How does a small protein grip a surface where greasy side chains sit among charged ones? Covering hydrocarbon releases ordered water, but covering a charge or a backbone amide strips away water that must be replaced by a suitable partner. Our target, a bacterial putative pre-16S rRNA nuclease, poses this problem across helices, loops and a short stretch of strand, where leucines and isoleucines mingle with aspartates and glutamates.

The target sequence: MQEELEPRVLGLDVGEKRIGVAISDPLGITAQPLGVIDAETGIEKLKELIPKHEIGLIVVGHPLTLKGERGERARSVEEFARNLKTATGVPFTLVDERLSTKAAERIMREMGRKPSREKGRVDELAAVIILQSYLDGKATFKPKDSDEDV

The starting design, a helical minibinder of 63 residues: SLKRLIRRIKKEIRKIAKSFKEALENLKKKGYLTEAEVLYYYRAYKKAFYETALKIIEKFLAQ

Structure prediction before any mutation:
């Protein structure tokens, strides 16, 4: 069974202080929350999670500007993703995330929650949204979904 | 083969999930659903499909 399955996919919402984490199910149908980790120790924590869950691809939110340009935040996330690949050997792909954090905050407010008091839950939900979008759009994927396009 | 079955199940799931997501978004646009409800129902639906896919695979392997 397991040798017939594709490796699992990890979804990341990389922030300055926290990283929201989501994981695909073994069939790659659902994105599930996996938690929130400190950005400062993020690479060390991810080095533990990746082999534990047999992760073969990391999907990282790419905080482009509204014009699709790489601002300072986008470059910082790109550097994190490259460092993570160096530390783990697992490839990554960047996906547009500019709406995922705003969507997560809006959803939490609709649920009667205060995003400013639950920032970790916002980050985790954003990671789920990012990963689920990737999983849903996989069939329309274009070539070069690796970090070598960065 | 098992790999071919899994690929087929995922392809069919994606077609149905796309249509369902579009229906939920239309209901949201008409004011019947909030964005949180769209996400909640969509994720519940995807989870049900995952569980169904597991059962289909188990049936195939029991042959």
């Amino acid at each position: 069974m397991q040798e017939e399955l594709e490796p699992r996919v990890l979804g990341l919402d990389v922030g300055e202080k926290r990283i929201g984490v989501a994981i695909s199910d073994p069939l790659g149908i659902t994105a599930q929350p996996l938690g929130v980790i400190d950005a400062e120790t993020g690479i060390e924590k991810l080095k533990e999670l990746i082999p534990k869950h047999e992760i073969g691809l990391i999907v990282v939110g790419h905080p482009l500007t509204l014009k699709g340009e790489r601002g300072e935040r986008a470059r910082s996330v790109e550097e994190f993703a490259r460092n993570l690949k160096t530390a783990t050997g697992v490839p990554f792909t960047l996906v547009d995330e500019r709406l995922s954090t705003k969507a997560a905050e809006r959803i939490m407010r609709e649920m009667g929650r205060k995003p400013s008091r639950e920032k970790g839950r916002v980050d985790e939900l954003a990671a789920v949204i990012i990963l689920q979008s990737y999983l849903d759009g996989k069939a329309t994927f274009k070539p070069k979904d690796s970090d070598e396009d960065v | 083969s098992l790999k071919r079955l899994i690929r087929r199940i995922k392809k069919e799931i994606r077609k149905i999930a796309k249509s369902f997501k579009e229906a939920l978004e239309n209901l949201k646009k008409k004011g019947y659903l909030t964005e949180a409800e769209v996400l909640y129902y969509y994720r519940a639906y995807k989870k049900a499909f995952y569980e169904t896919a597991l059962k289909i695979i188990e049936k195939f392997l029991a042959q």

Every complex here is a computed model, and every binding outcome is a prediction from such models rather than a measurement. Each mutant is built on and compared with the template, meaning the best design so far. Substitutions are always in the binder, and residues belong to the binder unless identified as the target's.

Q: How does Lys10Ile/Glu35Lys affect the thermodynamic favourability of binding?

A: It is predicted to fall steeply. In the template, Lys10 on helix 1 hydrogen-bonds to the backbone of target Leu27, and Glu35 on helix 2 forms a salt bridge with target Arg106. The mutant cannot be placed reliably, so we can only infer why: isoleucine's side chain cannot donate that hydrogen bond, and lysine may repel the arginine.

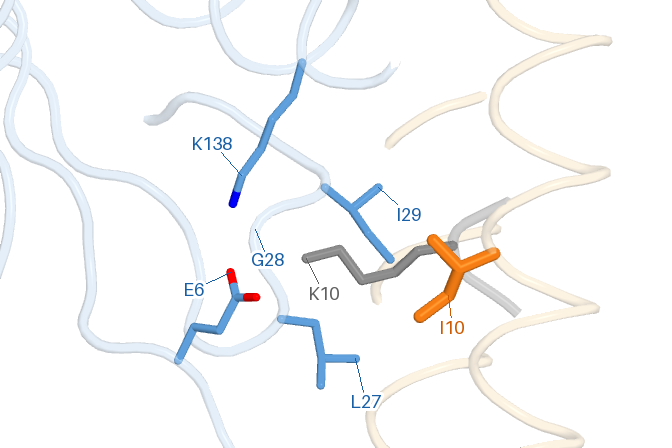
Lys10Ile, laid onto the template's pose near target Glu6, Leu27, Gly28, Ile29 and Lys138, with the old side chain gray, the new one orange and target residues blue. Dashes in these pictures mark polar contacts in a single prediction; some don't hold up in repeat predictions, and the text doesn't count them.

Q: In which direction does Glu35Gln/Lys46Leu push binding?

A: Upward, by prediction, and this mutant becomes the template. Gln35 trades the salt bridge with target Arg106 for a hydrogen bond and packing, while removing a negative charge beside target Glu110. Further along helix 2, Leu46 rests against target Gln132, giving up lysine's bonds to target Asp136 and the Ile29 backbone. Less repulsion and a smaller cost of shedding water may both help, but we cannot separate them.

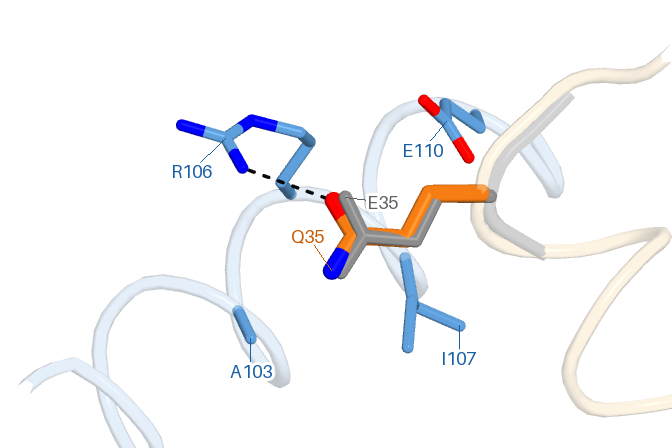
Glu35Gln beside target Ala103, Arg106, Ile107 and Glu110.

Q: Is Leu2Tyr/Lys3Asp likely to make the binder stickier toward the target?

A: No, it is predicted to be far less sticky. At the start of helix 1, Leu2 lies against target Glu4 and Lys3 grazes it. Neither replacement holds a contact, and packing is also lost at Ile6, Gln35 and Leu46. Aspartate plausibly sits poorly beside the target's acidic N-terminus, though tyrosine may share the blame.

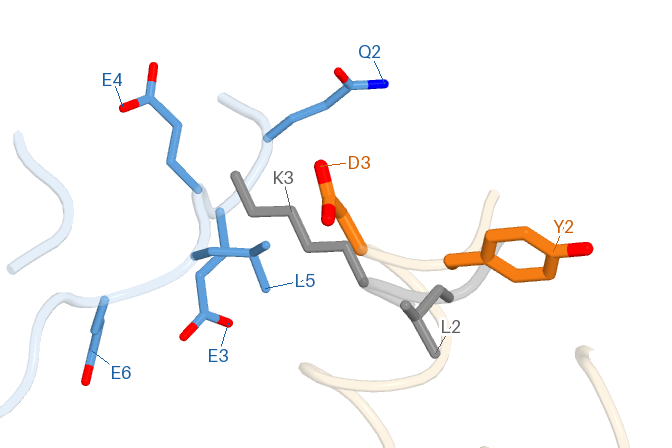
Leu2Tyr/Lys3Asp beside the target stretch from Gln2 to Glu6.

Q: Is there any binding benefit from Leu46Ile/Leu54His?

A: None; the pair is a large predicted liability. The template's Leu46 and Leu54, both on helix 2, lean on target Gln132 and Leu27 respectively, while the mutant yields no trustworthy complex. Isoleucine branches close to the backbone and histidine is more polar than leucine, so either could spoil the fit.

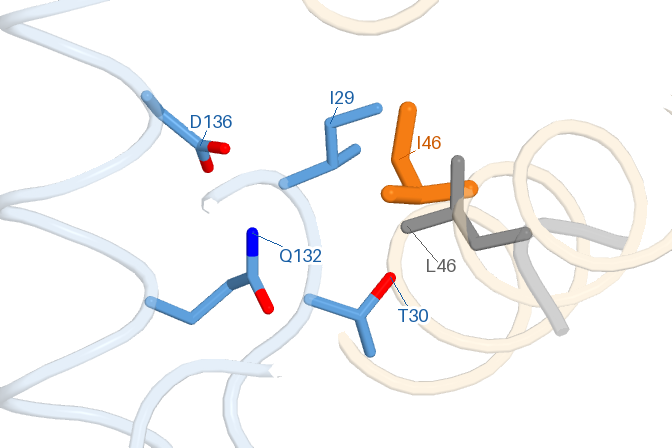
Leu46Ile with target Ile29, Thr30, Gln132 and Asp136.

Q: Is binding lower or higher after Gln35Arg/Tyr50Phe?

A: Much lower, as computed, and the binder's position becomes uncertain. Arginine puts a positive charge where Gln35 hydrogen-bonds to target Arg106, inviting repulsion. On helix 2, Tyr50 covers target Asp25, Pro26, Leu27 and Ile29; phenylalanine keeps the ring, and we cannot tell whether the missing hydroxyl matters.

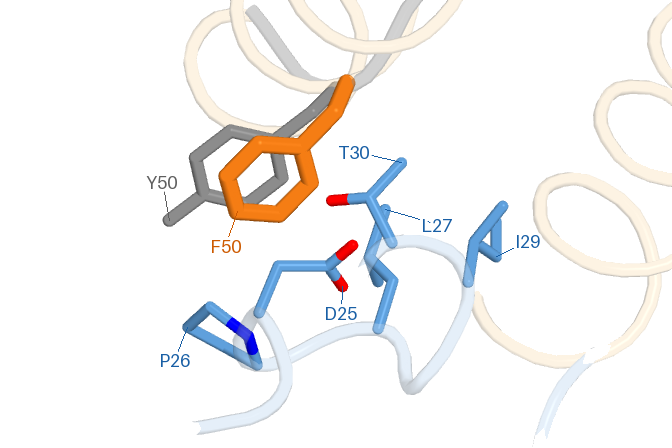
Tyr50Phe with target Asp25, Pro26, Leu27, Ile29 and Thr30.

Q: What does Gln35Tyr/Ala36Lys do to the thermodynamic favourability of binding?

A: It drops sharply in the prediction. Gln35 and Ala36 begin helix 2, nestling against target Ile107 while their backbone hydrogen-bonds to target Glu110. No dependable arrangement emerges for the mutant, but such a close approach probably leaves little room for a ring and a long lysine together.

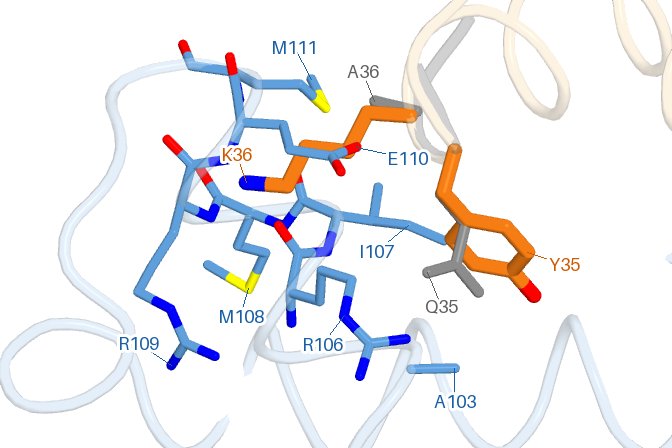
Gln35Tyr/Ala36Lys, laid onto the template's pose near target Ala103 and Arg106 through Met111.

Q: Which way does Lys3Arg/Leu39Phe/Tyr45Phe/Thr52Ile move binding?

A: Upward in the model, and all four substitutions enter the template. On helix 2, Leu39 reaches only target Ile107, whereas Phe39 also meets target Leu125, Val128 and Ile129. The larger ring appears to fill a hydrophobic patch more completely. Arg3 now lies against target Glu3, Leu46 gains target Ile29, and positions 45 and 52 make no lasting contact before or after. Phe39 is an attractive explanation, although it is not tested alone.

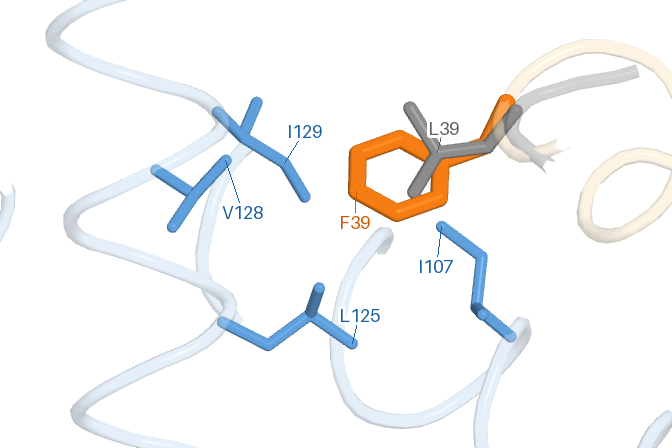
Leu39Phe among target Ile107, Leu125, Val128 and Ile129.

Q: Should we expect a stickier binder from Arg43Gln/Glu51Gln?

A: Yes, it is predicted to be stickier, and it becomes the template. In the middle of helix 2, Arg43 hydrogen-bonds to the backbone of target Ala31; Gln43 bonds to target Gln132 instead. A shorter, neutral amide may be easier to accommodate there. Position 51 stays off the target, while Leu46 gains packing with target Thr30 and Arg7 gains a salt bridge with target Asp145.

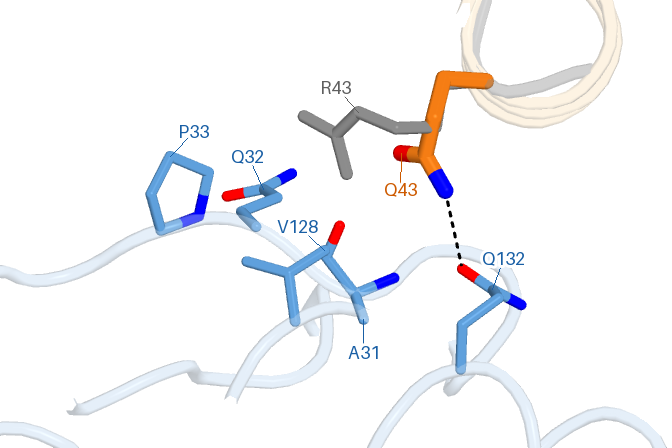
Arg43Gln with target Ala31, Gln32, Pro33, Val128 and Gln132.

Q: Does binding gain anything from Arg14Leu/Gln35Asn/Phe39Leu/Tyr42Gly?

A: Nothing; the computed penalty is large, and the complex is too uncertain to read. In the template, Arg14 on helix 1 hydrogen-bonds to the backbone of target Gly28, Gln35 to target Arg106, and Tyr42 on helix 2 to target Asp136, while Phe39 fills the hydrophobic patch. Every replacement is smaller, so several may fall short of their partners.

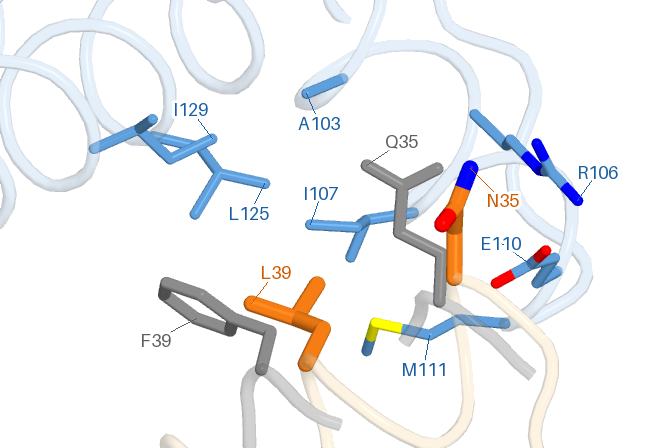
Gln35Asn/Phe39Leu, laid onto the template's pose near target Arg106, Ile107, Glu110, Leu125 and Ile129.

Q: Does binding end up lower or higher with Arg7Met/Arg8Gly/Tyr42Gly/Leu46Tyr?

A: Far lower, the model predicts. On helix 1, Met7 loses arginine's salt bridges to target Asp145 and Asp149, and position 8 has no partner either way. Gly42 abandons target Asp136, and Gln35 slips off target Ile107. Tyr46 keeps leucine's contacts and adds a hydrogen bond to target Asp136, yet this does not rescue the mutant. Glycine's flexibility may also destabilize both helices.

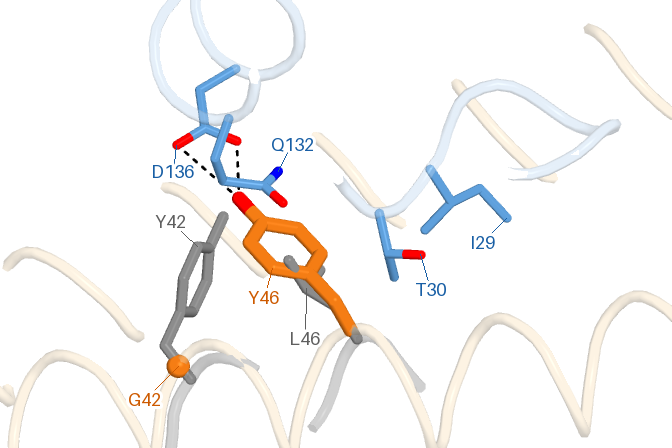
Tyr42Gly/Leu46Tyr with target Ile29, Thr30, Gln132 and Asp136.

Q: How does the thermodynamic favourability of binding respond to Leu2Ile/Ile6Ala/Tyr50Gly/Leu54Ala?

A: It goes down, as modelled. Where Tyr50 spreads across the target loop from Asp25 to Ile29, glycine merely brushes it. Ile2 shifts from target Met1 to Glu4, and positions 6 and 54 touch only lightly before and after. Lys10 also loses its packing against target Leu27, and Arg7 its bridge to target Asp145. Uncovering the loop's hydrocarbon is a reasonable explanation.

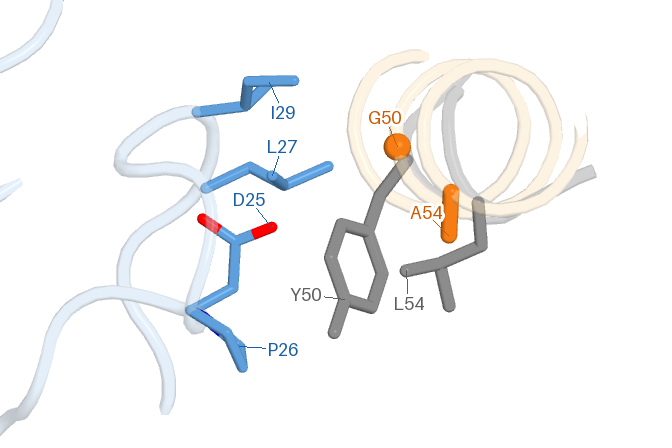
Tyr50Gly/Leu54Ala beside target Asp25, Pro26, Leu27 and Ile29.

Q: In which direction does Gln43Ser/Leu46Met send binding?

A: Downward, by prediction. Ser43 loses the hydrogen bond to target Gln132, presumably because it is too short. Met46 keeps target Ile29 but lets go of target Thr30 and Gln132. New packing by Tyr42 and Ile57 apparently does not compensate for this looser centre.

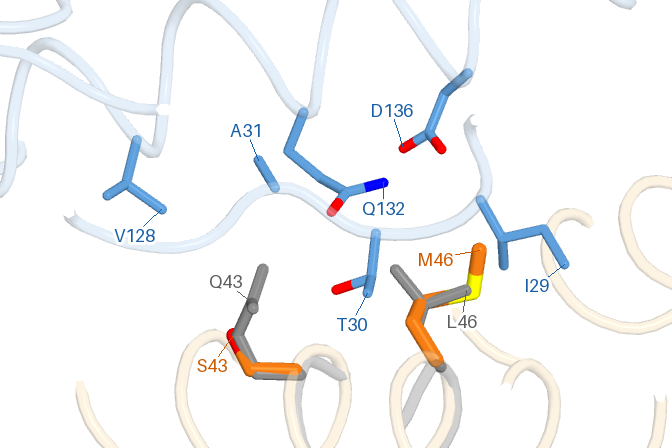
Gln43Ser/Leu46Met with target Ile29, Thr30, Ala31, Val128, Gln132 and Asp136.

Q: Is the binder likely to be stickier with Leu2Asn/Leu61Lys?

A: No, it is expected to be less sticky. These leucines lie near opposite ends of the binder, yet both reach target Met1, Leu61 only faintly. Neither polar replacement keeps a steady contact, although Tyr42 gains target Gln132. This suggests that even peripheral hydrophobic contact is worth having.

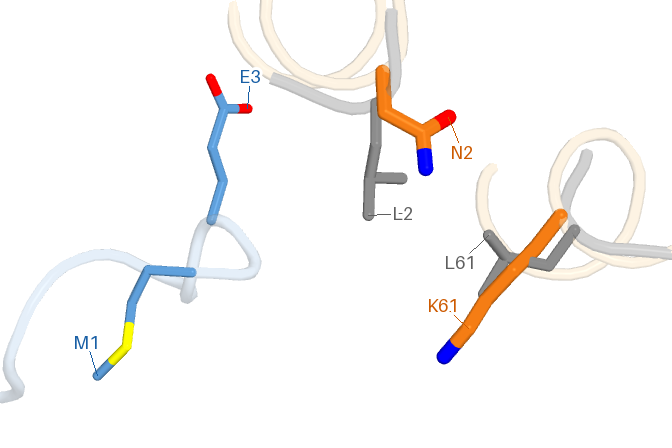
Leu2Asn/Leu61Lys near target Met1 and Glu3.

Q: Does Arg3Lys/Gln35Glu/Ala36Glu/Phe39Glu bring any binding benefit?

A: None; it is a severe liability in the model. Glu39 retains only target Ile107 from the patch that phenylalanine covers, and Glu35 loses glutamine's bonds to target Arg106 and Glu110. Glu36 keeps its backbone hydrogen bond and reaches target Met111, while position 3 remains marginal. Clustering carboxylates over hydrocarbon, close to target Glu110, probably costs both dehydration and repulsion.

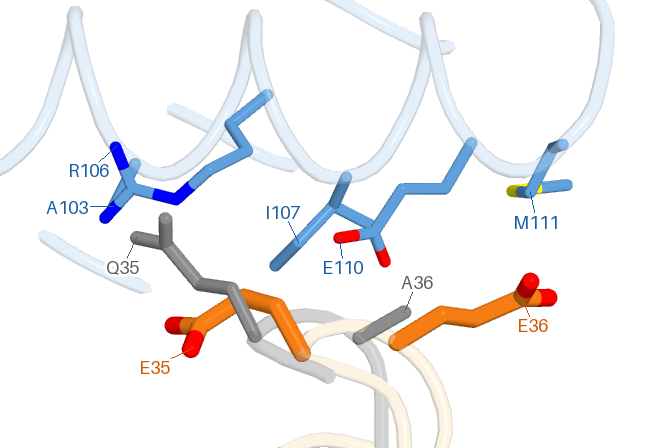
Gln35Glu/Ala36Glu beside target Ala103, Arg106, Ile107, Glu110 and Met111.

Q: After Arg8Trp/Lys10Arg, is binding lower or higher?

A: Neither; predicted binding is essentially the same, so the template stays. Arg10 preserves lysine's salt bridge to target Glu6 and hydrogen bond to the target Leu27 backbone, though not its packing there. Another long cation seems to serve, and position 8 still has no partner. Notice that Arg7 loses its bridge to target Asp145 without evident cost.

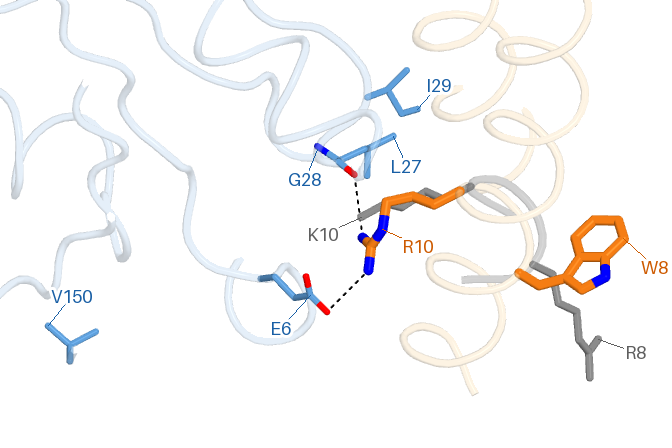
Arg8Trp/Lys10Arg with target Glu6, Leu27, Gly28, Ile29 and Val150.

Q: How is the thermodynamic favourability of binding affected by Leu2Pro/Ile6Leu/Arg14Glu/Ala36Ser?

A: It is computed to go down. Ser36 adds a hydrogen bond to target Glu110, and Leu6 settles against target Leu27. But Pro2 leaves target Met1, and Glu14 forfeits arginine's contacts with target Gly28 and Ala139 while bringing a like charge near target Asp136. Packing by Lys10 shifts, and Ile13 loses target Ile29. The losses seem to outweigh any local gains.

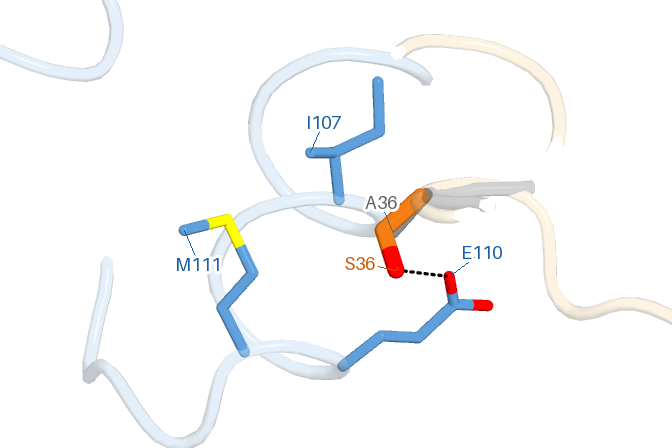
Ala36Ser beside target Ile107, Glu110 and Met111.

Q: Which way does Arg7Lys/Phe39Leu push binding?

A: Downward, in the prediction. Leu39 keeps target Ile107 but no longer reaches target Leu125, Val128 or Ile129. Nearby, Gln35 loses target Ala103 and its hydrogen bond to target Arg106, and Tyr40 leaves target Met111, as though the ring helps seat this end of the helix. Lys7 also drops arginine's salt bridges, so either substitution could contribute.

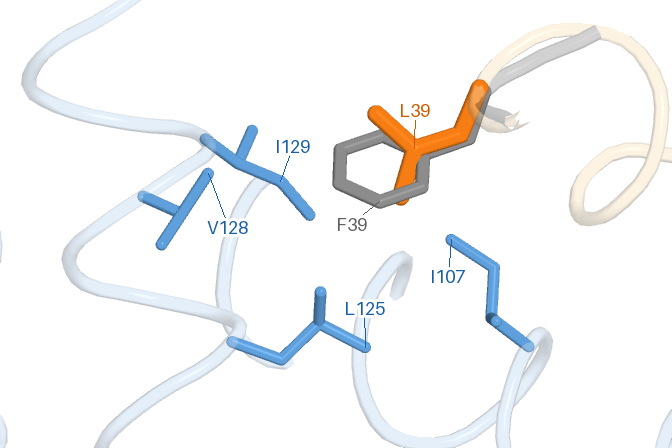
Phe39Leu among target Ile107, Leu125, Val128 and Ile129.

Q: Is Arg3Lys/Arg7His likely to give a stickier binder?

A: No, predicted binding is about unchanged, and the template stays. Position 3 only skims the target either way, while His7 gives up the salt bridges to target Asp145 and Asp149. Those bridges apparently add little, perhaps because the target's tail is mobile and well hydrated. That also points toward Phe39Leu as the costly half of the previous mutant.

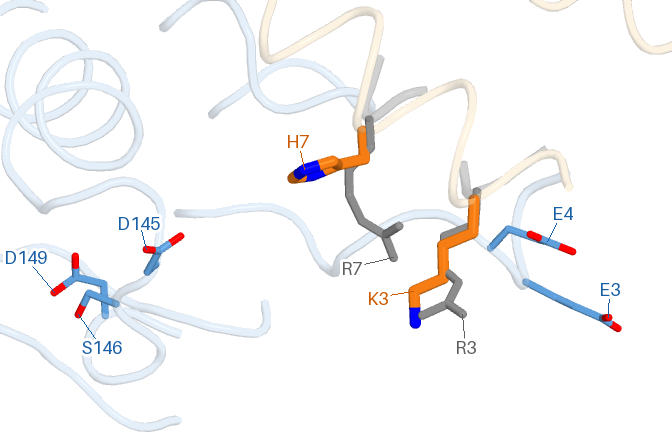
Arg3Lys/Arg7His near target Glu3, Glu4, Asp145, Ser146 and Asp149.

The best design overall is the template carrying Lys3Arg/Glu35Gln/Leu39Phe/Arg43Gln/Tyr45Phe/Lys46Leu/Glu51Gln/Thr52Ile. It is predicted to bind far better than the starting design, and its interface is modelled with confidence.

Its sequence: SLRRLIRRIKKEIRKIAKSFKEALENLKKKGYLTQAEVFYYYQAFLKAFYQIALKIIEKFLAQ

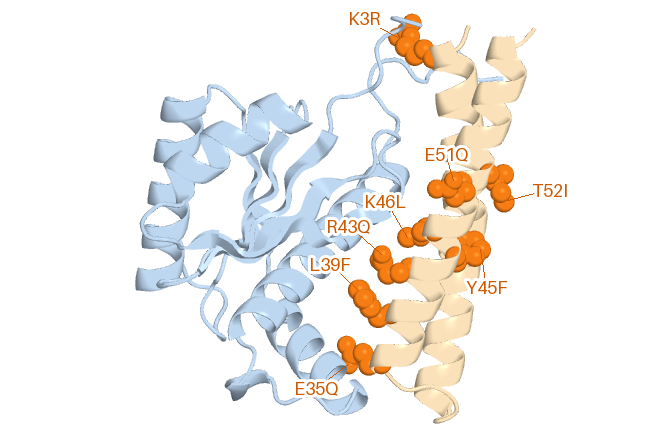
The whole final complex, with the target pale blue, the binder pale orange and side chains that differ from the start as orange spheres.

So what does this target want from a binder? Because substitutions always arrive in groups, each preference is an inference, but the predictions favour an interface carried mainly by helix 2. At its start, they favour neutral Gln35 between target Arg106 and Glu110, a small residue at 36, and phenylalanine at 39 to span target Ile107, Leu125, Val128 and Ile129. In its middle, they favour Tyr42 and Gln43 as hydrogen-bonding partners for target Asp136 and Gln132, with Leu46 against target Ile29, Thr30 and Gln132. Further along, they favour keeping Tyr50 over the target loop around Leu27.

On helix 1, the predictions favour leucine at 2 and long, positive hydrogen-bond donors at 10 and 14, which reach that loop's backbone. Positions 7 and 8 tolerate some variety, and salt bridges to the target's acidic tail appear dispensable. The models argue against charge at 35, acids clustered at the hydrophobic patch, smaller side chains at 39 and 43, and glycine within the helices. They also caution against judging a design by one new hydrogen bond, since a mutant can gain one while losing packing elsewhere and still be predicted to bind more weakly.